Nanobody design against a bacterial glyoxalase family protein

The target was a bacterial protein of the glyoxalase/bleomycin resistance/extradiol dioxygenase family. Its site comprised a methionine-rich helical stretch, an adjoining glycine- and proline-rich loop, and nearby strands and loops.

Target sequence: MIASLNPFLNFAGDAKAAIALYEKALGAKVEAIMPWTAEMMGGGDVPPGMTDKVMYAKLAIGNGAIELSDVPPGIEVGVGNNHQVILHIETPDKLDKIFNALGDGGEVQMPPENMFWGARYAKLVDRFGISWAFHCQLEPPPQ

Starting nanobody (VHH): QVQLVESGGGLVQPGRSLRLSCAASGYEVHRIVSAWYRQAPGKQRELVASIVLWGYTSYADSVKGRFTISRDNGKNTVYLQMNSLKPEDTAVYYCNVNVNEYWGQGTQVTVSS

Here is the predicted structure of the unmutated complex.
């Protein structure tokens, strides 16, 4: 049985800044955070260049969560285009506010737009290279 | 409910080997930070070995080169391979997950000639 499904996001050393962005833009709540420190490693050596970087964090967002890490040396962090994290947002105004805040310093792929299938939709890559989609079901017009 | 069950302790002669196991009942409990601690009578509990996310390990100086921590996430189990055992290694060995979050009951290791 699968117990849960969460995206796991890899960062190349700037996860603390990403957490701050997600707290501000998404209302994310830090449920756990564990740094790359000698203490966390039992007094041993921290991987080169990783002192005080984020070994692991879990952020609650709405009814879901994301997990994340600053990856250690020897693991490459690439930016792909065949996946994204989708946010289902309650209102078009909230979608636009979140899109603008999360997209600061990033790249807009599709600006917020009302689609012919009855949803407001947007896509961006944030300044850390994470790909996001934004969806809000529109109310049908009154008859 | 997470339960940690240590096994593999016992009485052995110096120079021999033991392998400790820490099985968890919870899903993927060992994947972030797992560690072995030990406590000899009248001593403080001390870290022996840890394994963290991405597979990085750390060891107390007194056991480096003799002990190896490893993890099998598929079996939700962490191991401590203890080679070249010395009388100084005699202690109760405890499994720990996520830095003091979950502890096992301990398994006795006695190294005696």
């Amino acid at each position: 049985m699968i117990a849960s499904l969460n995206p796991f996001l890899n960062f190349a050393g700037d996860a603390k800044a990403a957490i701050a962005l997600y707290e501000k833009a998404l209302g994310a709540k830090v449920e756990a955070i564990m740094p790359w420190t000698a203490e966390m490693m039992g007094g041993g050596d921290v991987p080169p260049g990783m002192t005080d970087k984020v070994m692991y964090a879990k952020l609650a967002i709405g009814n879901g969560a994301i997990e994340l890490s600053d990856v250690p040396p020897g693991i490459e962090v690439g930016v792909g285009n065949n996946h994204q994290v989708i946010l289902h947002i309650e209102t078009p105004d909230k979608l636009d506010k979140i899109f603008n805040a999360l997209g600061d310093g990033g790249e807009v792929q599709m600006p917020p737009e009302n689609m012919f299938w009855g949803a407001r939709y947007a896509k961006l890559v944030d300044r850390f290279g994470i790909s996001w989609a934004f969806h809000c079901q529109l109310e049908p017009p009154p008859q | 409910q997470v339960q940690l069950v240590e096994s593999g302790g016992g009485l052995v002669q110096p120079g021999r080997s033991l392998r400790l196991s820490c099985a968890a009942s919870g899903y993927e409990v060992h994947r972030i930070v797992s560690a072995w601690y030990r406590q000899a009578p009248g001593k403080q509990r001390e870290l022996v070995a840890s394994i963290v996310l991405w597979g990085y390990t750390s060891y107390a100086d007194s056991v480096k080169g003799r002990f190896t921590i490893s993890r099998d996430n598929g079996k939700n189990t962490v191991y401590l391979q203890m080679n070249s055992l010395k009388p100084e290694d005699t202690a109760v060995y405890y499994c720990n997950v996520n830095v003091n979050e979950y502890w096992g009951q301990g398994t006795q290791v006695t190294v005696s000639s």

All structures and effects on binding were computed, with each outcome reflecting how a prediction rated the interface rather than any measurement. Residues are numbered sequentially along each chain, not by an antibody scheme. Each step made replacements in the parent, the best nanobody up to that point.

Step 1. Y27R, I32F, S50M and Y56R were strongly disfavored by the calculation, and the parent was kept. In its CDR2, Ser50 had hydrogen-bonded to the backbone of target Met41, and Tyr56 had lain against target Trp36, Pro47 and Pro72. Methionine lacks the hydroxyl, and arginine brings charge to a nonpolar patch. Either may have hurt, but the variant could not be placed reliably.

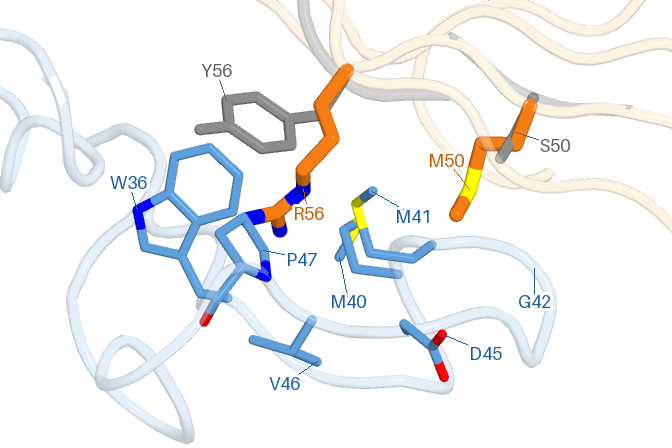
Y56R and S50M overlaid on the parent's pose near target Trp36, Met41 and Pro47, with old side chains gray, new ones orange and target residues blue. Only one of the repeated predictions is pictured each time, with dashes for its possible hydrogen bonds; the text goes by what most predictions agree on, which may be fewer bonds.

Step 2. With Y27W, S50H and Y56N, predicted affinity fell sharply, so the parent stayed. No dependable pose emerged. Asparagine probably offered target Trp36 and Pro47 too little nonpolar surface, though the other replacements could also have been responsible.

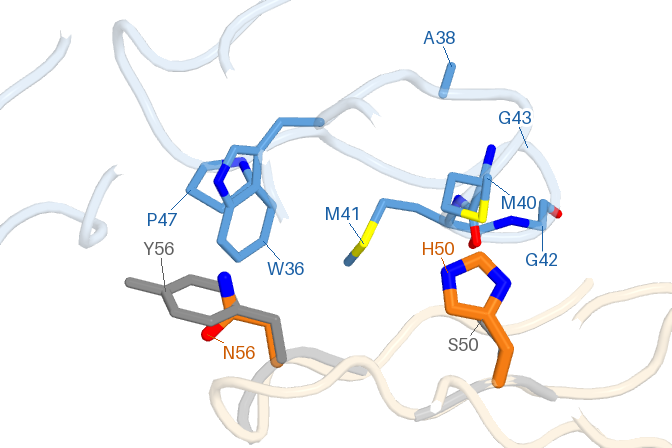
Y56N and S50H overlaid on the parent's pose near target Trp36, Met41 and Pro47.

Step 3. R31S, V52P, L53F and T57V brought a large decrease in predicted affinity and were dropped. The pose was uncertain. Serine could not keep the salt bridge from binder Arg31 to target Glu67, and proline may have distorted CDR2 where Val52 had met target Trp36, Met41 and Met55.

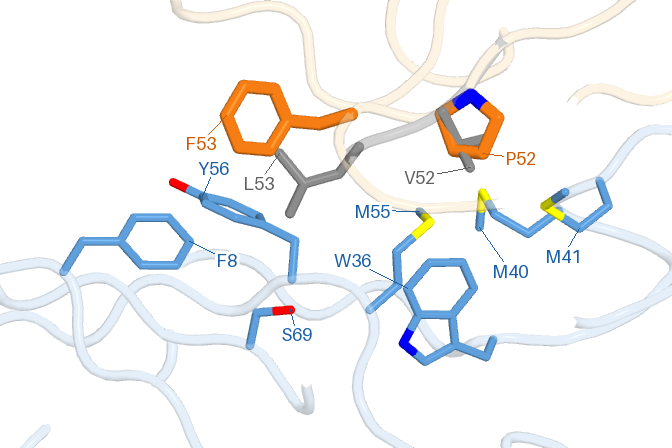
L53F and V52P overlaid on the parent's pose near target Trp36, Met55 and Tyr56.

Step 4. S50I and Y56I were favored by the calculation and gave a new parent. Binder Ile50 traded the hydrogen bond to target Met41 for nonpolar contact with it, while Ile56 still touched target Trp36, Pro47 and Pro72. Binder Ser58 lost its bond to the target Gly44 backbone. Hydrophobic contact apparently made up for both lost bonds.

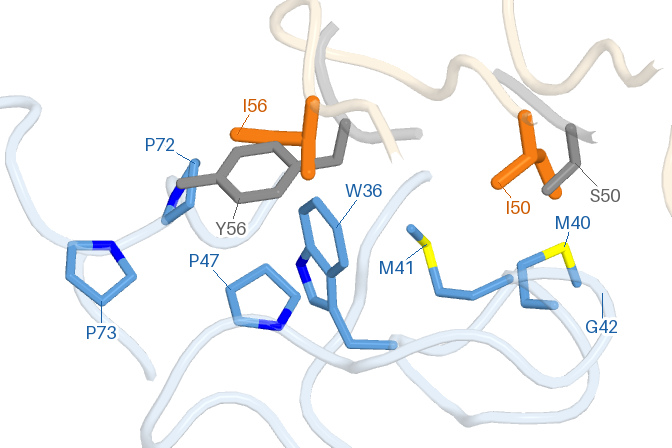
Y56I and S50I beside target Trp36, Met41, Pro47 and Pro72.

Step 5. Predicted affinity rose with V52A and I56F, and both were carried forward. Binder Ala52 still reached target Trp36, Met41 and Met55. Phe56 left target Pro72 and spread across Trp36, Met41, Asp45, Val46 and Pro47, while binder Ser58 gained a hydrogen bond to the target Asp45 backbone. The smaller alanine may have let the ring settle against this loop.

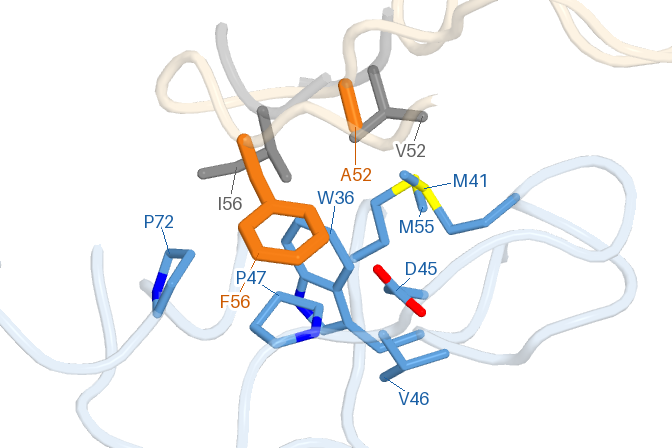
I56F and V52A among target Trp36, Met41, Val46, Pro47 and Met55.

Step 6. The calculation heavily disfavored I50L, L53I, F56G and S58P, leaving the parent in place. The variant had no trustworthy pose. Glycine removed the ring that had covered target Trp36 and Pro47, and proline lacked the hydrogen-bond donors of binder Ser58, both plausible costs.

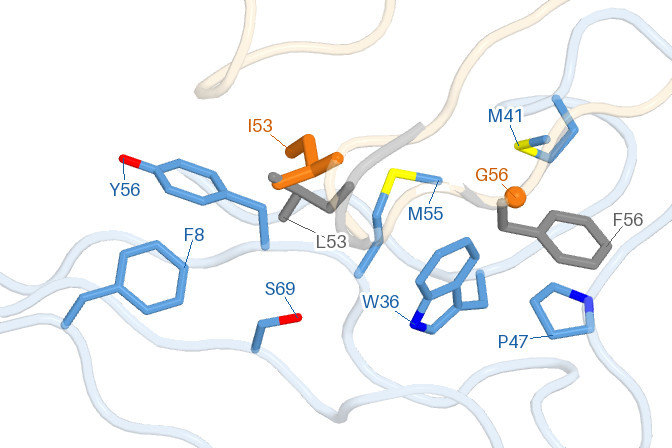
F56G and L53I overlaid on the parent's pose near target Trp36, Pro47 and Met55.

Step 7. E28D, V29L, I50S and G55D increased predicted affinity and entered the parent. The restored binder Ser50 both touched target Met41 and hydrogen-bonded to its backbone, and binder Val33 also reached Met41. Binder Asp28 only grazed target Ala3, and Leu29 and Asp55 made no lasting contact. The regained bond was a likely contributor, although it was not tested alone.

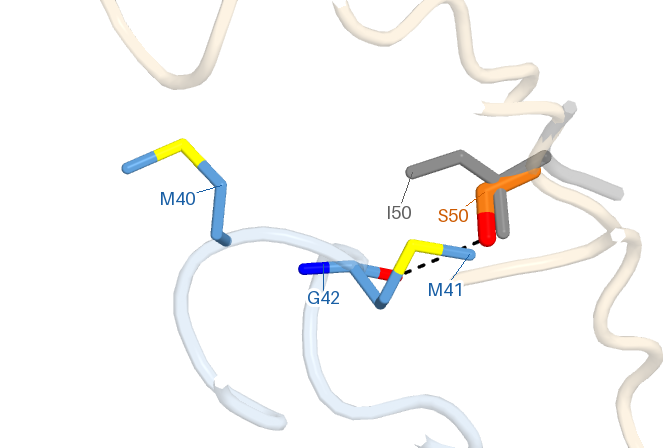
I50S beside target Met40, Met41 and Gly42.

Step 8. Predicted affinity fell steeply with F56L and S58N, which were discarded. Binder Leu56 held target Trp36 and Pro47 and picked up Pro72, but lost Met41, Asp45 and Val46. Binder Asn58 lost the backbone bond to target Asp45. Together these changes suggested a looser hold on the glycine-rich loop.

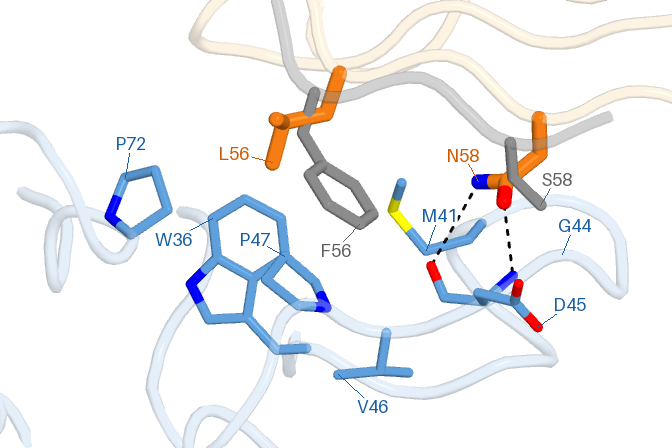
F56L and S58N near target Trp36, Gly44, Asp45 and Pro47.

Step 9. I32V, S50E, F56Y and V99A were strongly disfavored by the calculation, and the parent stood. In CDR1, Val32 lost the contacts isoleucine had made with target Met34, Met55 and Tyr56. Binder Glu50 touched target Met41 without bonding to it, perhaps because a carboxylate cannot donate to a backbone carbonyl. Binder Tyr56 kept most of the ring's contacts, and Ala99 still met target Met40.

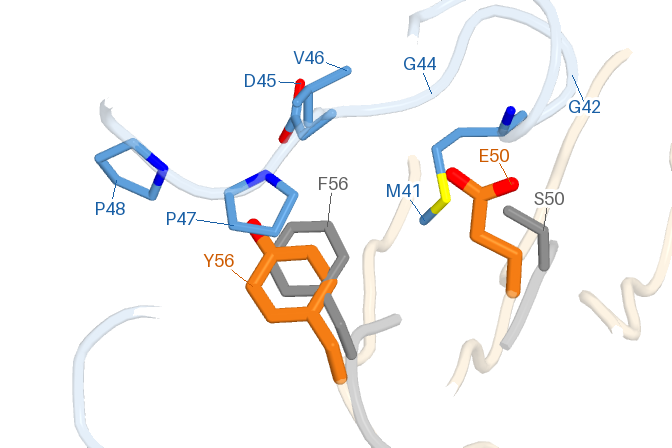
F56Y and S50E near target Met41, Val46 and Pro47.

Step 10. H30G, F56Y and V99L raised predicted affinity and were adopted. Binder Tyr56 covered target Trp36, Met41, Val46 and Pro47 and added a hydrogen bond to the Val46 backbone. In CDR3, Leu99 reached target Glu39 as well as Met40. Binder Gly30 gave up only glancing contacts, and Leu29 now met target Ala32 and Tyr56, possibly because CDR1 had become more flexible. F56Y had also appeared in step 9, so its companions evidently mattered.

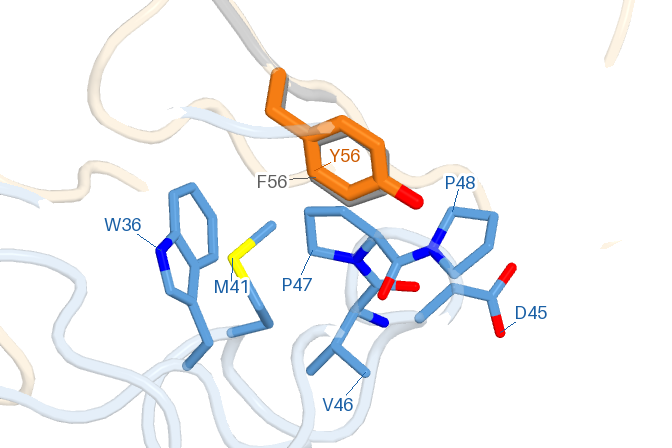
F56Y beside target Trp36, Met41, Val46 and Pro47.

Step 11. A large fall in predicted affinity followed I32L, S50V, Y56L and N98L, and none was kept. The binding pose could not be assigned with confidence. Binder Val50 and Leu56 lacked the hydroxyls suited to the backbone of target Met41 and Val46. However, isoleucines at both positions had been favored in step 4, so that was at most a partial explanation.

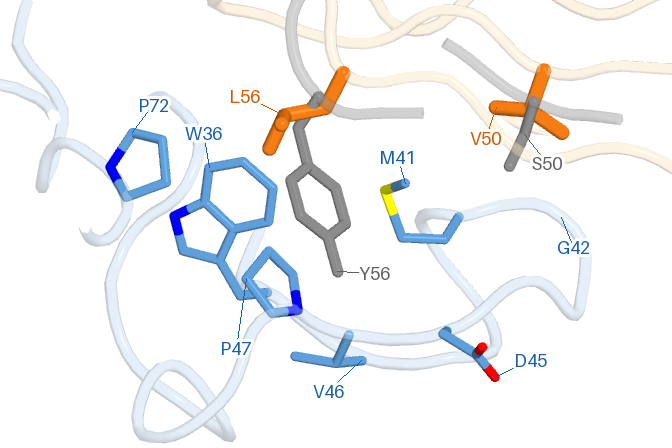
Y56L and S50V near target Trp36, Met41, Val46 and Pro47.

Step 12. With A52V, D55E and S58T, predicted affinity decreased greatly, and the parent was retained. Binder Val52 touched the same target residues as alanine, and Glu55 made no steady contact. Binder Thr58 stayed against target Gly44 and Asp45 but lost the backbone bond. Binder Ile32, Val33 and Ser50 each lost packing against a target methionine, suggesting that the added bulk had shifted the fit.

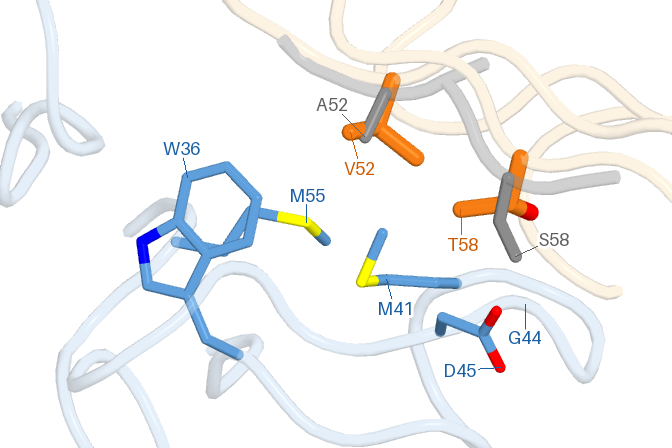
A52V and S58T near target Trp36, Met41, Asp45 and Met55.

Step 13. The calculation strongly disfavored S58R and L99F, so both were rejected. Binder Arg58 bonded to the backbone of target Gly43 instead of Asp45, while Phe99 kept leucine's partners, target Glu39 and Met40. The same three methionine contacts were lost as in step 12, although binder Val33 gained target Met55. The larger side chains may again have displaced the nanobody.

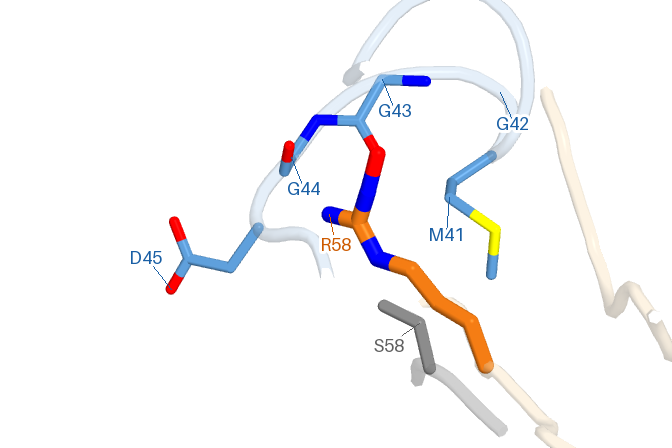
S58R beside target Gly43, Gly44 and Asp45.

Step 14. Predicted affinity decreased with L29Y, S50T and S58R, and the parent was unchanged. Binder Tyr29 added contact with target Met34, and Thr50 preserved the bond to target Met41. Binder Arg58 touched target Met41 and Asp45 but lost Gly44 and made no backbone bond, which may have outweighed the extra packing.

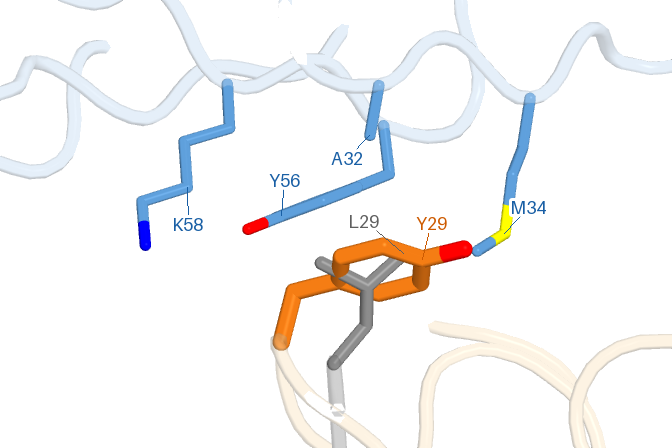
L29Y beside target Ala32, Met34, Tyr56 and Lys58.

Step 15. V33M and S58N lowered predicted affinity sharply and were not taken up. Binder Asn58 kept the bond to target Asp45 this time, so that bond alone was not enough. Binder Met33 touched target Met41 rather than Met40, while binder Leu29 lost target Ala32 and Tyr56, and binder Ile32 lost target Met55. The longer methionine may have pushed CDR1 out of place.

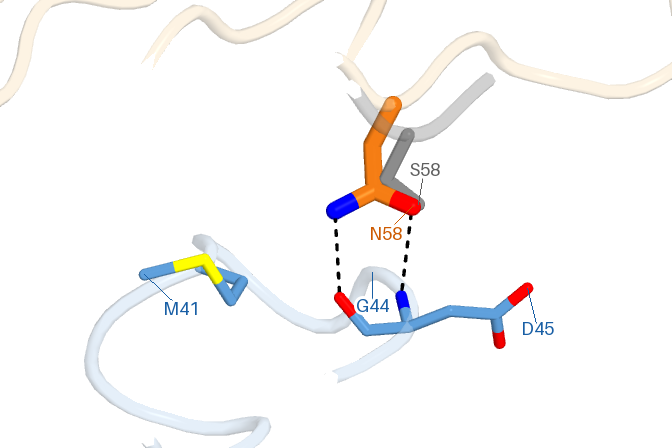
S58N beside target Met41, Gly44 and Asp45.

The best design came from step 10, with a confidently modelled interface and predicted affinity far above the start. Its net replacements were E28D, V29L, H30G, V52A, G55D and V99L, as binder positions 50 and 56 had returned to their original residues.

Final nanobody: QVQLVESGGGLVQPGRSLRLSCAASGYDLGRIVSAWYRQAPGKQRELVASIALWDYTSYADSVKGRFTISRDNGKNTVYLQMNSLKPEDTAVYYCNVNLNEYWGQGTQVTVSS

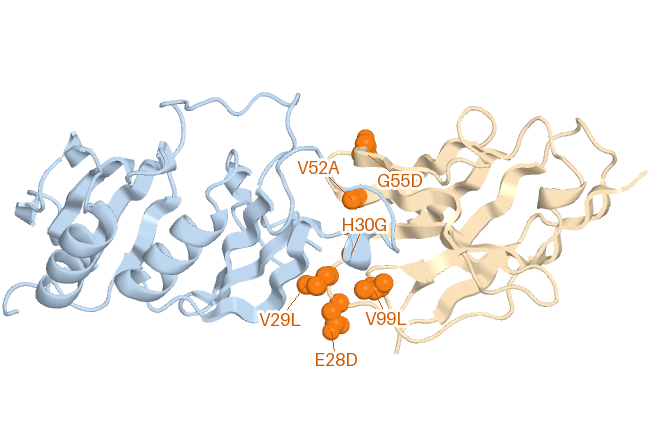
The whole final complex, with the target pale blue, the binder pale orange and side chains that differ from the start as orange spheres.

The predictions favored a CDR2 that combined nonpolar packing with hydrogen bonds to the target backbone. That meant an aromatic ring at binder position 56 over target Trp36 and Pro47, with tyrosine also bonding to Val46, a small alanine at 52, and serines at 50 and 58 for target Met41 and Asp45. Binder Trp54, never replaced, lay against target Asn10, Val71, Pro72 and Ile75 and bonded to Ser69. Aliphatic side chains at binder positions 29, 32, 33 and 99 covered target Ala32, Met34, Met40, Met55 and Tyr56.

The calculation disfavored every variant that replaced binder Ser58 or Ile32, put a long or charged side chain at 50, or put leucine, glycine, asparagine or arginine at 56. These are the changes to avoid, with the caution that replacements always came in groups and no single effect was isolated.